The target, a DUF6086 family protein from Streptomyces: MSCYVTIAGKDVWNPANQVGKIFVGQVELVSRILGVESGVEPIIEDECHIDAEKFSAFTSSLSSTVRRTNNFAFRELLQGVLEVCAVLVSRAGSTVSPPVDVPDGLARAMPGFE

The starting binder, an antibody Fv with heavy and light variable domains: VH: EVQLVQSGPELKKPGASVKVSCKASGYSFTSYYMNWVRQAPGQGLEWMGWISTSSGKPTYADDFKGRFVFSLDTSVSTAYLQISSLKAEDTAVYYCERGIVDPNWGQGTLVTVSS VL: DIQVTQSPSSLSASVGDRVTITCITSTDDSIYVNWYQQKPGKVPKLLISGATSREPGVPSRFSGSGSGTDFTLTISSLQPEDVATYYCLQHSVDTPTFGQGTKVEIK

Predicted structure:
Amino acid sequence: MSCYVTIAGKDVWNPANQVGKIFVGQVELVSRILGVESGVEPIIEDECHIDAEKFSAFTSSLSSTVRRTNNFAFRELLQGVLEVCAVLVSRAGSTVSPPVDVPDGLARAMPGFE
Amino acid sequence: EVQLVQSGPELKKPGASVKVSCKASGYSFTSYYMNWVRQAPGQGLEWMGWISTSSGKPTYADDFKGRFVFSLDTSVSTAYLQISSLKAEDTAVYYCERGIVDPNWGQGTLVTVSS
Amino acid sequence: DIQVTQSPSSLSASVGDRVTITCITSTDDSIYVNWYQQKPGKVPKLLISGATSREPGVPSRFSGSGSGTDFTLTISSLQPEDVATYYCLQHSVDTPTFGQGTKVEIK
Repeated sequence: MSCYVTIAGKDVWNPANQVGKIFVGQVELVSRILGVESGVEPIIEDECHIDAEKFSAFTSSLSSTVRRTNNFAFRELLQGVLEVCAVLVSRAGSTVSPPVDVPDGLARAMPGFE
Repeated sequence: EVQLVQSGPELKKPGASVKVSCKASGYSFTSYYMNWVRQAPGQGLEWMGWISTSSGKPTYADDFKGRFVFSLDTSVSTAYLQISSLKAEDTAVYYCERGIVDPNWGQGTLVTVSS
Repeated sequence: DIQVTQSPSSLSASVGDRVTITCITSTDDSIYVNWYQQKPGKVPKLLISGATSREPGVPSRFSGSGSGTDFTLTISSLQPEDVATYYCLQHSVDTPTFGQGTKVEIK
């Protein structure tokens, strides 16, 4: 079973339910660590709605933090979350600053309406 | 431009209550946690805690669990600090501040508690 | 609670001197360290974020370094306008904690 992740009414990702739960949980923890609201709402009836403006700002804050952190373990733990967020921001027609280099194939591993 | 504008100075007697406001403008209020920081006269900065502007859930530093209450009115982009049962040692400047990576501070609110 | 200890608590130096302020955290899980400058009667101003990144408009004589539990703010050539109290802020996974501050004066 899968869930539908939407930004401003646009389907951007259709993960398996457990992958969606991990994503939402990771983003929730990162949001508390950074003190920046993610805009990612809880999964309800296999749907996850994301506020575009908040999520773009959140992803940019995370990008800046990962780039600036003096803690290598923290950087390694959060790099994956950052890359997934960057794919979603890009699919919503927005940009992340500072820019994030997303590995080839990650977007292909994140099925959704493209 | 981002601005945090706080309410004016307060003079209170011990045992009273005070409510400090912090009105935000120039950004999406519900996108950042709001922090509160205390500075007693001639002393250093103390982080008091923060509040999630999306959920309204506060987190308090240990020394501020009790008489200190954070709240919000998102319809007017305003965060509040309420201090009850005021004591002389609560005399301080209270700052609101947006997030840990945010250089934006309110101008501070002096609360003076004296007999 | 996490403790953050700044050293020294105060210092007095001549114009042109190199000034070093240290910040020691009680744990090595700091993920974000900021340095703030506060002049008398003013709000704190962010100088350095993420231990090393100088904020826009901050003079190049200010630099930050460190990792783990030991962090340093350096003023390479002290100027009269640098008279202030300097604070580090440590952020771990839970809560931010300020150091007690370092008051810098000119001899």

The site had two main parts. The heavy chain met the target's G35–E37 loop and nearby L34 and K54, while the light chain lay against target I33 and the stretch from T65 to F74. Binder residues are marked heavy or light and numbered sequentially along each chain. Every structure here, like every gain, loss or tie, was estimated by computation rather than measured.

## Trial 1: heavy 33 and 53

The first changes were Y to E at heavy position 33 (CDR-H1) and T to S at heavy position 53 (CDR-H2). The tyrosine had rested against target G35 and E37, with a backbone hydrogen bond to G35, and the threonine's backbone had bonded to E37.

The variant ranked worse than the start, which remained the current lead. It could not be placed reliably on the target. Swapping a ring for a negative charge beside acidic E37 was a plausible cause.

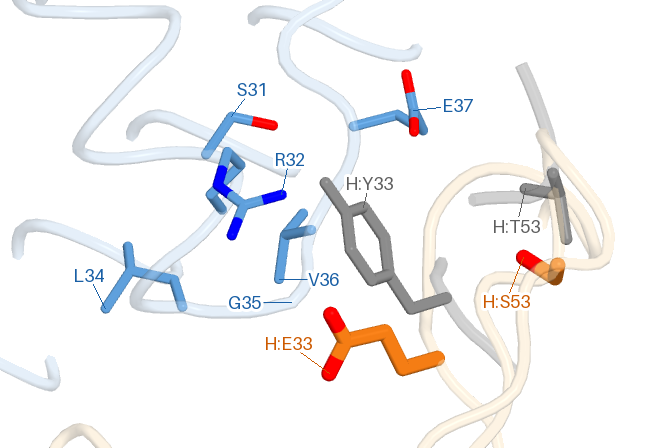
Y to E at heavy 33 and T to S at heavy 53, with old side chains gray, new ones orange, and target residues, including G35 and E37, blue. Here and below, any dashes link polar atoms that lie close in one sampled model; the text counts only contacts that most of the models share.

## Trial 2: heavy 30 and light 51

Next came T to L at heavy position 30 (CDR-H1) and A to Y at light position 51 (CDR-L2). The threonine had hydrogen-bonded to target K54, and the alanine had sat against target N70.

The pair was predicted to be deleterious, and no dependable binding geometry emerged. Leucine's side chain cannot hydrogen-bond, and tyrosine may have been too large for the alanine's space.

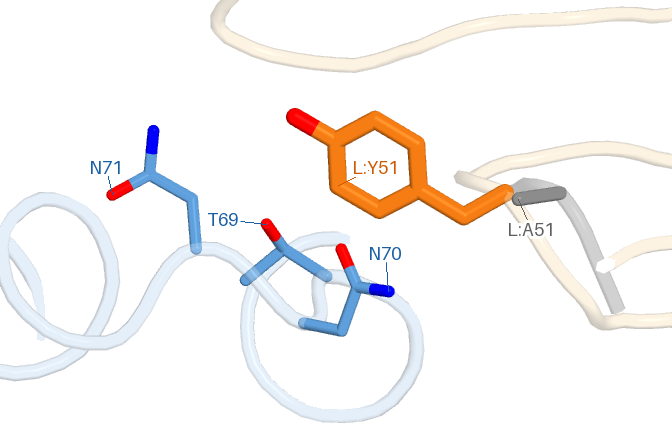
A to Y at light 51, beside target T69, N70 and N71.

## Trial 3: heavy 31 and 33

This trial paired S to Q at heavy position 31 with Y to W at heavy position 33. The serine had bonded backbone to backbone with target E37, while the tyrosine had covered target G35 and E37.

The design ranked better and became the current lead. Glutamine added a bond to E37's backbone and reached target K54 and A57. Tryptophan lay against target R32 and G35 and hydrogen-bonded to E37. The longer reach of these side chains probably outweighed the bonds lost from heavy T30, T53 and S54.

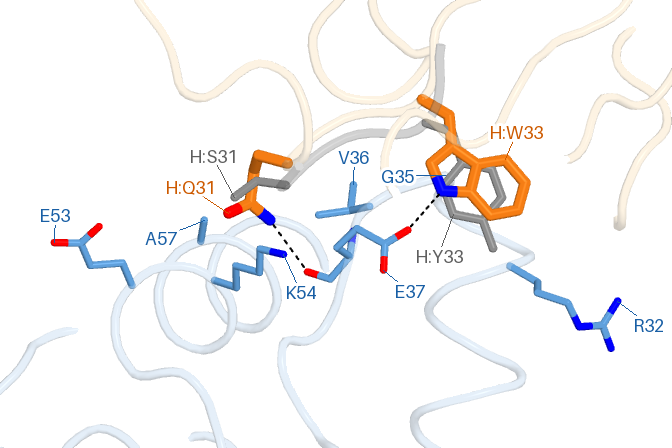
Y to W at heavy 33 and S to Q at heavy 31, with target R32, G35, E37, K54 and A57.

## Trial 4: heavy 33 and light 31

The changes were W to F at heavy position 33 and I to L at light position 31 (CDR-L1). The tryptophan had contacted target R32, G35 and E37. The isoleucine had touched target I33 and F74, its backbone bonding to T69.

Predicted to be beneficial, both changes were carried forward. Phenylalanine gave up the bond to E37 but lay along target R32 and G35 through E37, and leucine kept isoleucine's contacts. Heavy T30, T53 and S54 regained their bonds, suggesting that the smaller ring let its neighbors settle.

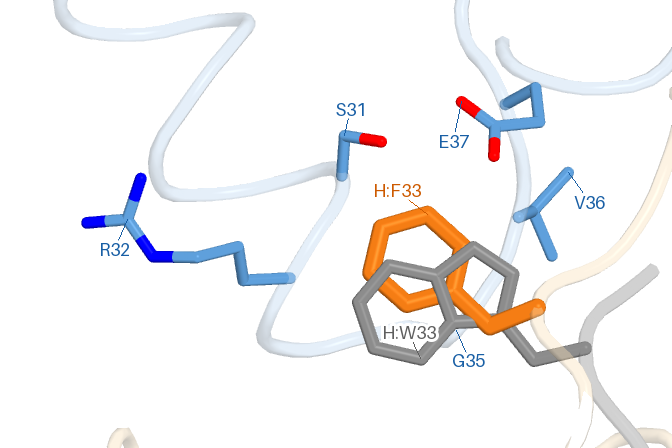
W to F at heavy 33, against target R32 and G35–E37.

## Trial 5: heavy 53 and 54

In CDR-H2, T to E at heavy position 53 accompanied S to P at heavy position 54. Both old residues had held target E37 through backbone hydrogen bonds, and the serine had used its side chain too.

This design ranked far worse, and its position on the target was uncertain. Proline lacks both the backbone NH and the hydroxyl, and glutamate would tend to repel E37, so the pair likely dismantled that network.

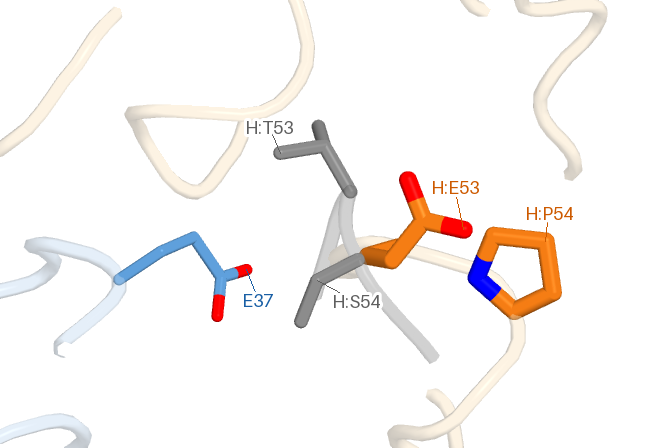
S to P at heavy 54 and T to E at heavy 53, overlaid on the earlier design's pose near target E37.

## Trial 6: heavy 32 and light 30

Here the changes were Y to F at heavy position 32, which had leaned on target V36, and S to T at light position 30, whose backbone had bonded to target N71.

The result ranked worse than the current lead. Both contacts survived, and light Y32 gained one with target T69, so the contacts did not explain the drop.

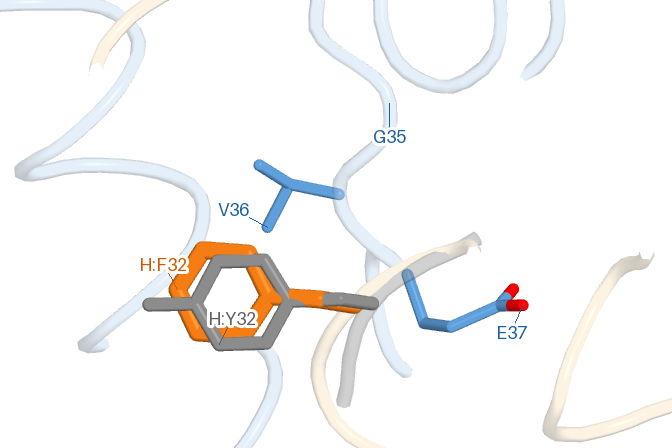
Y to F at heavy 32, near target G35, V36 and E37.

## Trial 7: heavy 28 and light 31

S to T at heavy position 28 (CDR-H1) came with a reversion, L to I at light position 31. The serine had made no consistent contact, while the leucine had met target I33, F74 and T69.

Together they were predicted to be deleterious. Threonine only grazed target E53, and isoleucine kept leucine's partners. Leucine's shape may have suited this hydrophobic patch better, but the contacts showed no clear cause.

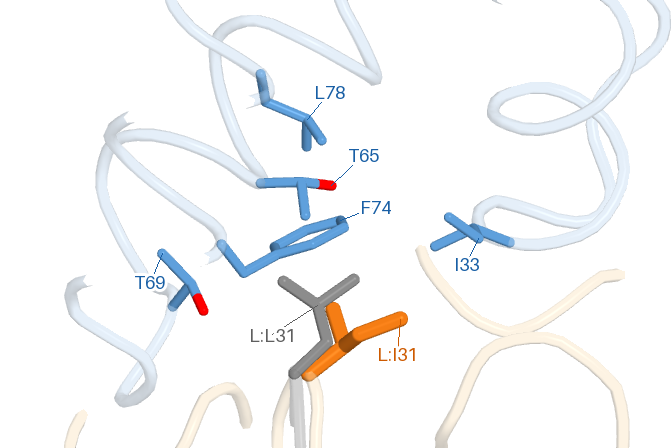
L to I at light 31, among target I33, T69 and F74.

## Trial 8: heavy 30 and light 50

This trial combined T to D at heavy position 30 with G to W at light position 50 (CDR-L2). The threonine had bonded to target K54, and the glycine had only brushed target R68 and N70.

The effect was predicted to be about neutral, and the current lead stayed. Aspartate formed a salt bridge with K54, and tryptophan spread over target L34, T65, R68, T69 and F74. However, light S30 and L31 lost backbone bonds to target N71 and T69, which may have cancelled the gains.

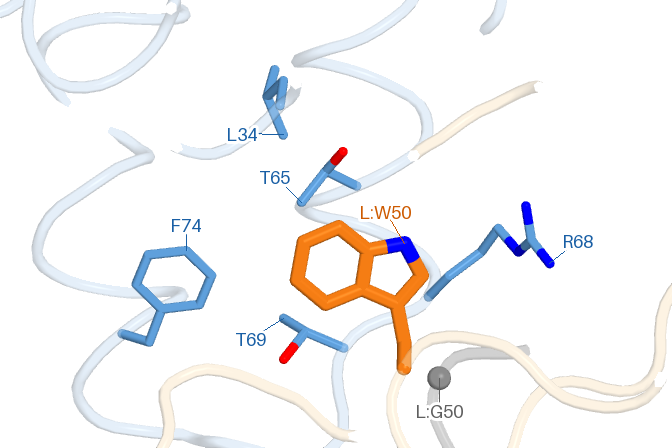
G to W at light 50, with target L34, T65, R68, T69 and F74.

## Trial 9: light 32 and 50

The light chain took Y to F at position 32 (CDR-L1) and G to P at position 50. The tyrosine had rested on target T65, while the glycine had hardly reached target R68 and N70.

The variant ranked better and took over as the current lead. Proline fitted against target R68 and T69, whereas phenylalanine only skimmed target I33 and F74. Nearby hydrogen bonds rearranged. Proline plausibly supplied compact packing and a stiffer loop, though its effect was not isolated.

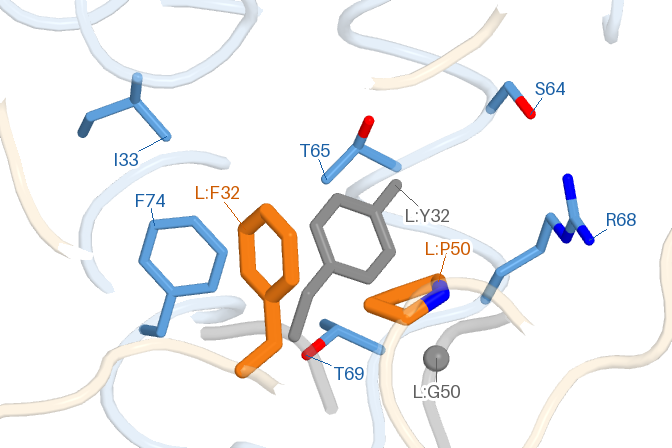
G to P at light 50 and Y to F at light 32, near target I33, T65, R68, T69 and F74.

## Trial 10: heavy 31 and 101

Q to K at heavy position 31 was tried with V to Y at heavy position 101 (CDR-H3). The glutamine had bonded to the backbones of target E37 and K54 and touched A57. The valine had lightly met target L34, S61 and T65.

The pair was predicted to be strongly deleterious. Lysine made a salt bridge with target E53 but lost glutamine's side-chain bonds, and tyrosine pressed against L34. An ion pair was perhaps a poor trade for those bonds, though the added bulk in CDR-H3 could also have hurt.

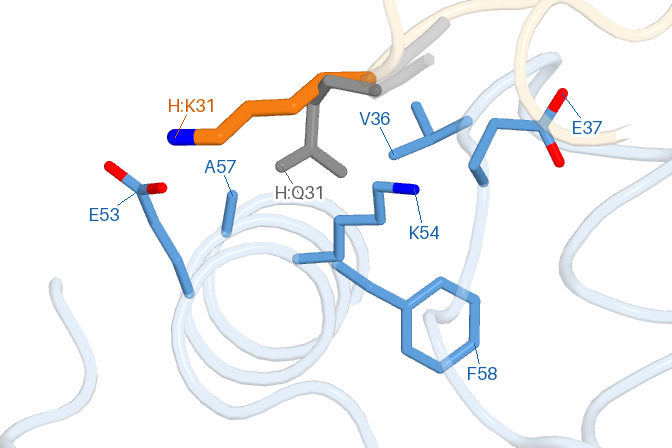
Q to K at heavy 31, with target E37, E53, K54 and A57.

## Trial 11: heavy 32 and 54

The next changes were Y to K at heavy position 32 and S to Y at heavy position 54. The tyrosine had covered target V36, and the serine had bonded to target E37 through backbone and hydroxyl.

The design ranked far worse. Lysine made only glancing contact with the target loop, and the new tyrosine kept the backbone bond to E37 without the side-chain one. Losing both the cover over V36 and a well-placed hydroxyl probably accounted for it.

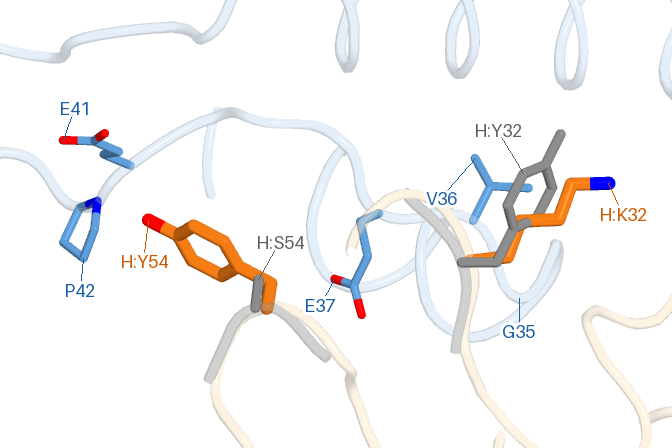
S to Y at heavy 54 and Y to K at heavy 32, around target G35–E37.

## Trial 12: heavy 33 and light 50

Two starting residues returned: F to Y at heavy position 33 and P to G at light position 50. The phenylalanine had spanned target S31, R32 and G35 through E37, and the proline had sat against target R68 and T69.

This combination was predicted to be strongly deleterious. Tyrosine no longer met S31 or R32, and glycine scarcely reached the target. Thinner packing on both sides of the site was the likely reason.

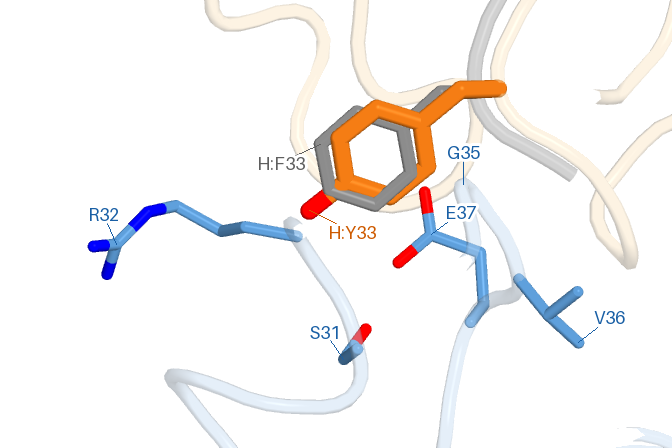
F to Y at heavy 33, beside target S31, R32 and G35–E37.

## Trial 13: heavy 31 and light 91

Q to A at heavy position 31 was paired with H to F at light position 91 (CDR-L3). The glutamine had engaged target E37, K54 and A57. The histidine had lain against target I33 and bonded to its backbone.

The variant ranked far worse than the current lead. Alanine retained only the backbone bond to E37, and phenylalanine just grazed I33. Neither new side chain can hydrogen-bond, which suggested that polar links to the target's backbone mattered.

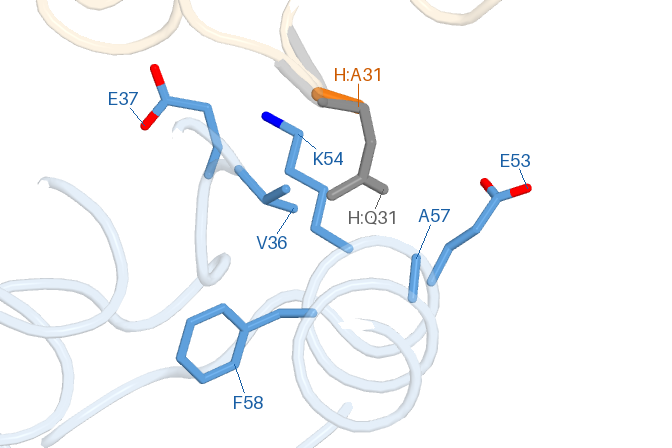
Q to A at heavy 31, near target E37, K54 and A57.

## Trial 14: heavy 28 and light 96

S to T at heavy position 28 reappeared, now with P to S at light position 96 (CDR-L3). The serine had faintly touched target K54, and the proline had no lasting target contact.

The changes were predicted to be beneficial, and both entered the current lead. Neither position gained a contact, but light D94 formed a backbone bond with target R32, and heavy I100 settled onto target L34. Removing the proline may have let CDR-L3 adjust, an indirect effect.

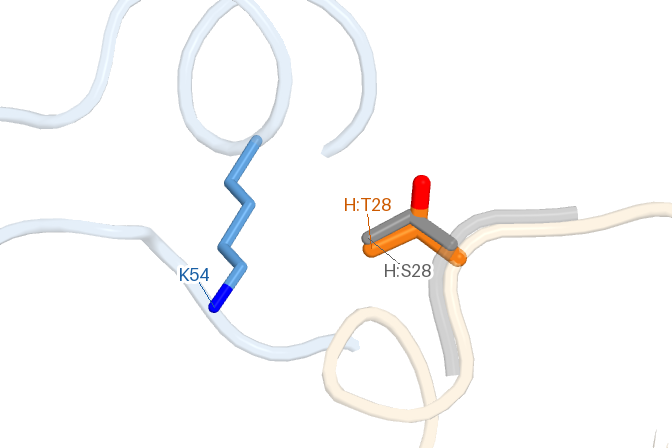
S to T at heavy 28, with target K54.

## Trial 15: heavy 33 and 100

This trial made F to H at heavy position 33 and I to N at heavy position 100 (CDR-H3). The phenylalanine had covered target S31, R32 and G35 through E37, and the isoleucine had rested on target L34.

It ranked worse. Histidine hydrogen-bonded to E37 but left S31 and V36. Asparagine bonded to the backbones of target I33 and L34, while light H91 lost its hold on I33. The new polar bonds apparently did not repay the lost contacts and the cost of shedding water.

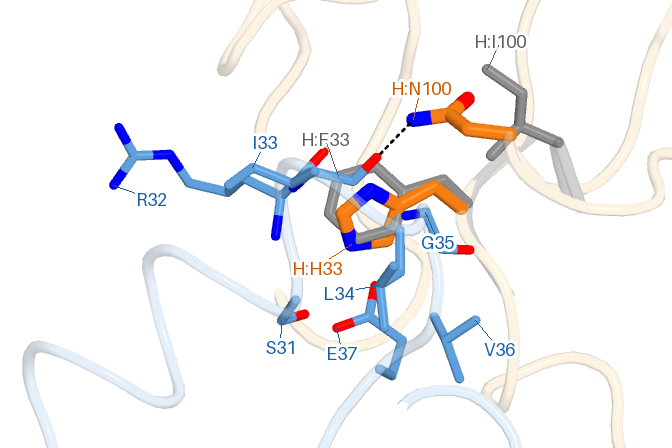
F to H at heavy 33 and I to N at heavy 100, along target S31–E37.

## Trial 16: heavy 33 and light 50

F to W at heavy position 33 came with P to G at light position 50. The phenylalanine had lain across target S31, R32 and the G35–E37 loop, and the proline against target R68 and T69.

The pair was predicted to be strongly deleterious. Tryptophan bonded to E37 but covered less of the loop, and glycine made only faint contact. As in trial 3, heavy T53 and S54 lost backbone bonds to E37, hinting that tryptophan competed with CDR-H2 for that residue.

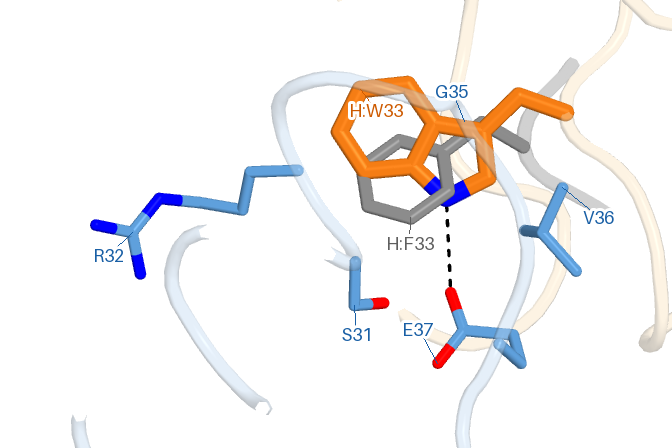
F to W at heavy 33, with target S31, R32 and G35–E37.

## What this target wanted from a binder

The best design overall came from trial 14: VH: EVQLVQSGPELKKPGASVKVSCKASGYTFTQYFMNWVRQAPGQGLEWMGWISTSSGKPTYADDFKGRFVFSLDTSVSTAYLQISSLKAEDTAVYYCERGIVDPNWGQGTLVTVSS VL: DIQVTQSPSSLSASVGDRVTITCITSTDDSLFVNWYQQKPGKVPKLLISPATSREPGVPSRFSGSGSGTDFTLTISSLQPEDVATYYCLQHSVDTSTFGQGTKVEIK

It ranked far better than the start, with a confidently predicted interface. The heavy chain carried S to T at position 28, S to Q at 31 and Y to F at 33. The light chain carried I to L at position 31, Y to F at 32, G to P at 50 and P to S at 96.

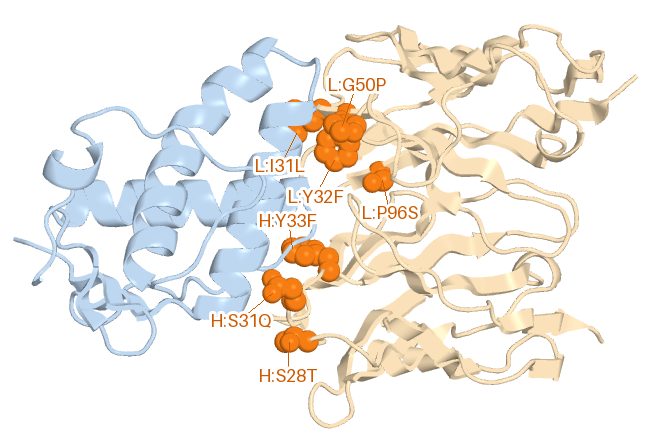
The final complex, with the target pale blue, the binder pale orange and side chains that differ from the start as orange spheres.

Because changes came in pairs, single-position preferences remained inferences. Around the target's G35–E37 loop, the predictions favored phenylalanine at heavy 33, tyrosine at heavy 32, and small hydroxyl-bearing residues at heavy 52–54 to hold E37. They also favored side chains that hydrogen-bond to the target's backbone, namely glutamine at heavy 31 and histidine at light 91. Elsewhere they preferred compact nonpolar residues: leucine at light 31 against target I33 and F74, isoleucine at heavy 100 against target L34, and proline at light 50 against target R68 and T69.

The predictions argued against acidic residues near target E37, proline or tyrosine at heavy 54, lysine at heavy 31 or 32, and a return to glycine at light 50. New salt bridges and hydrogen bonds seldom helped when established contacts were lost alongside them.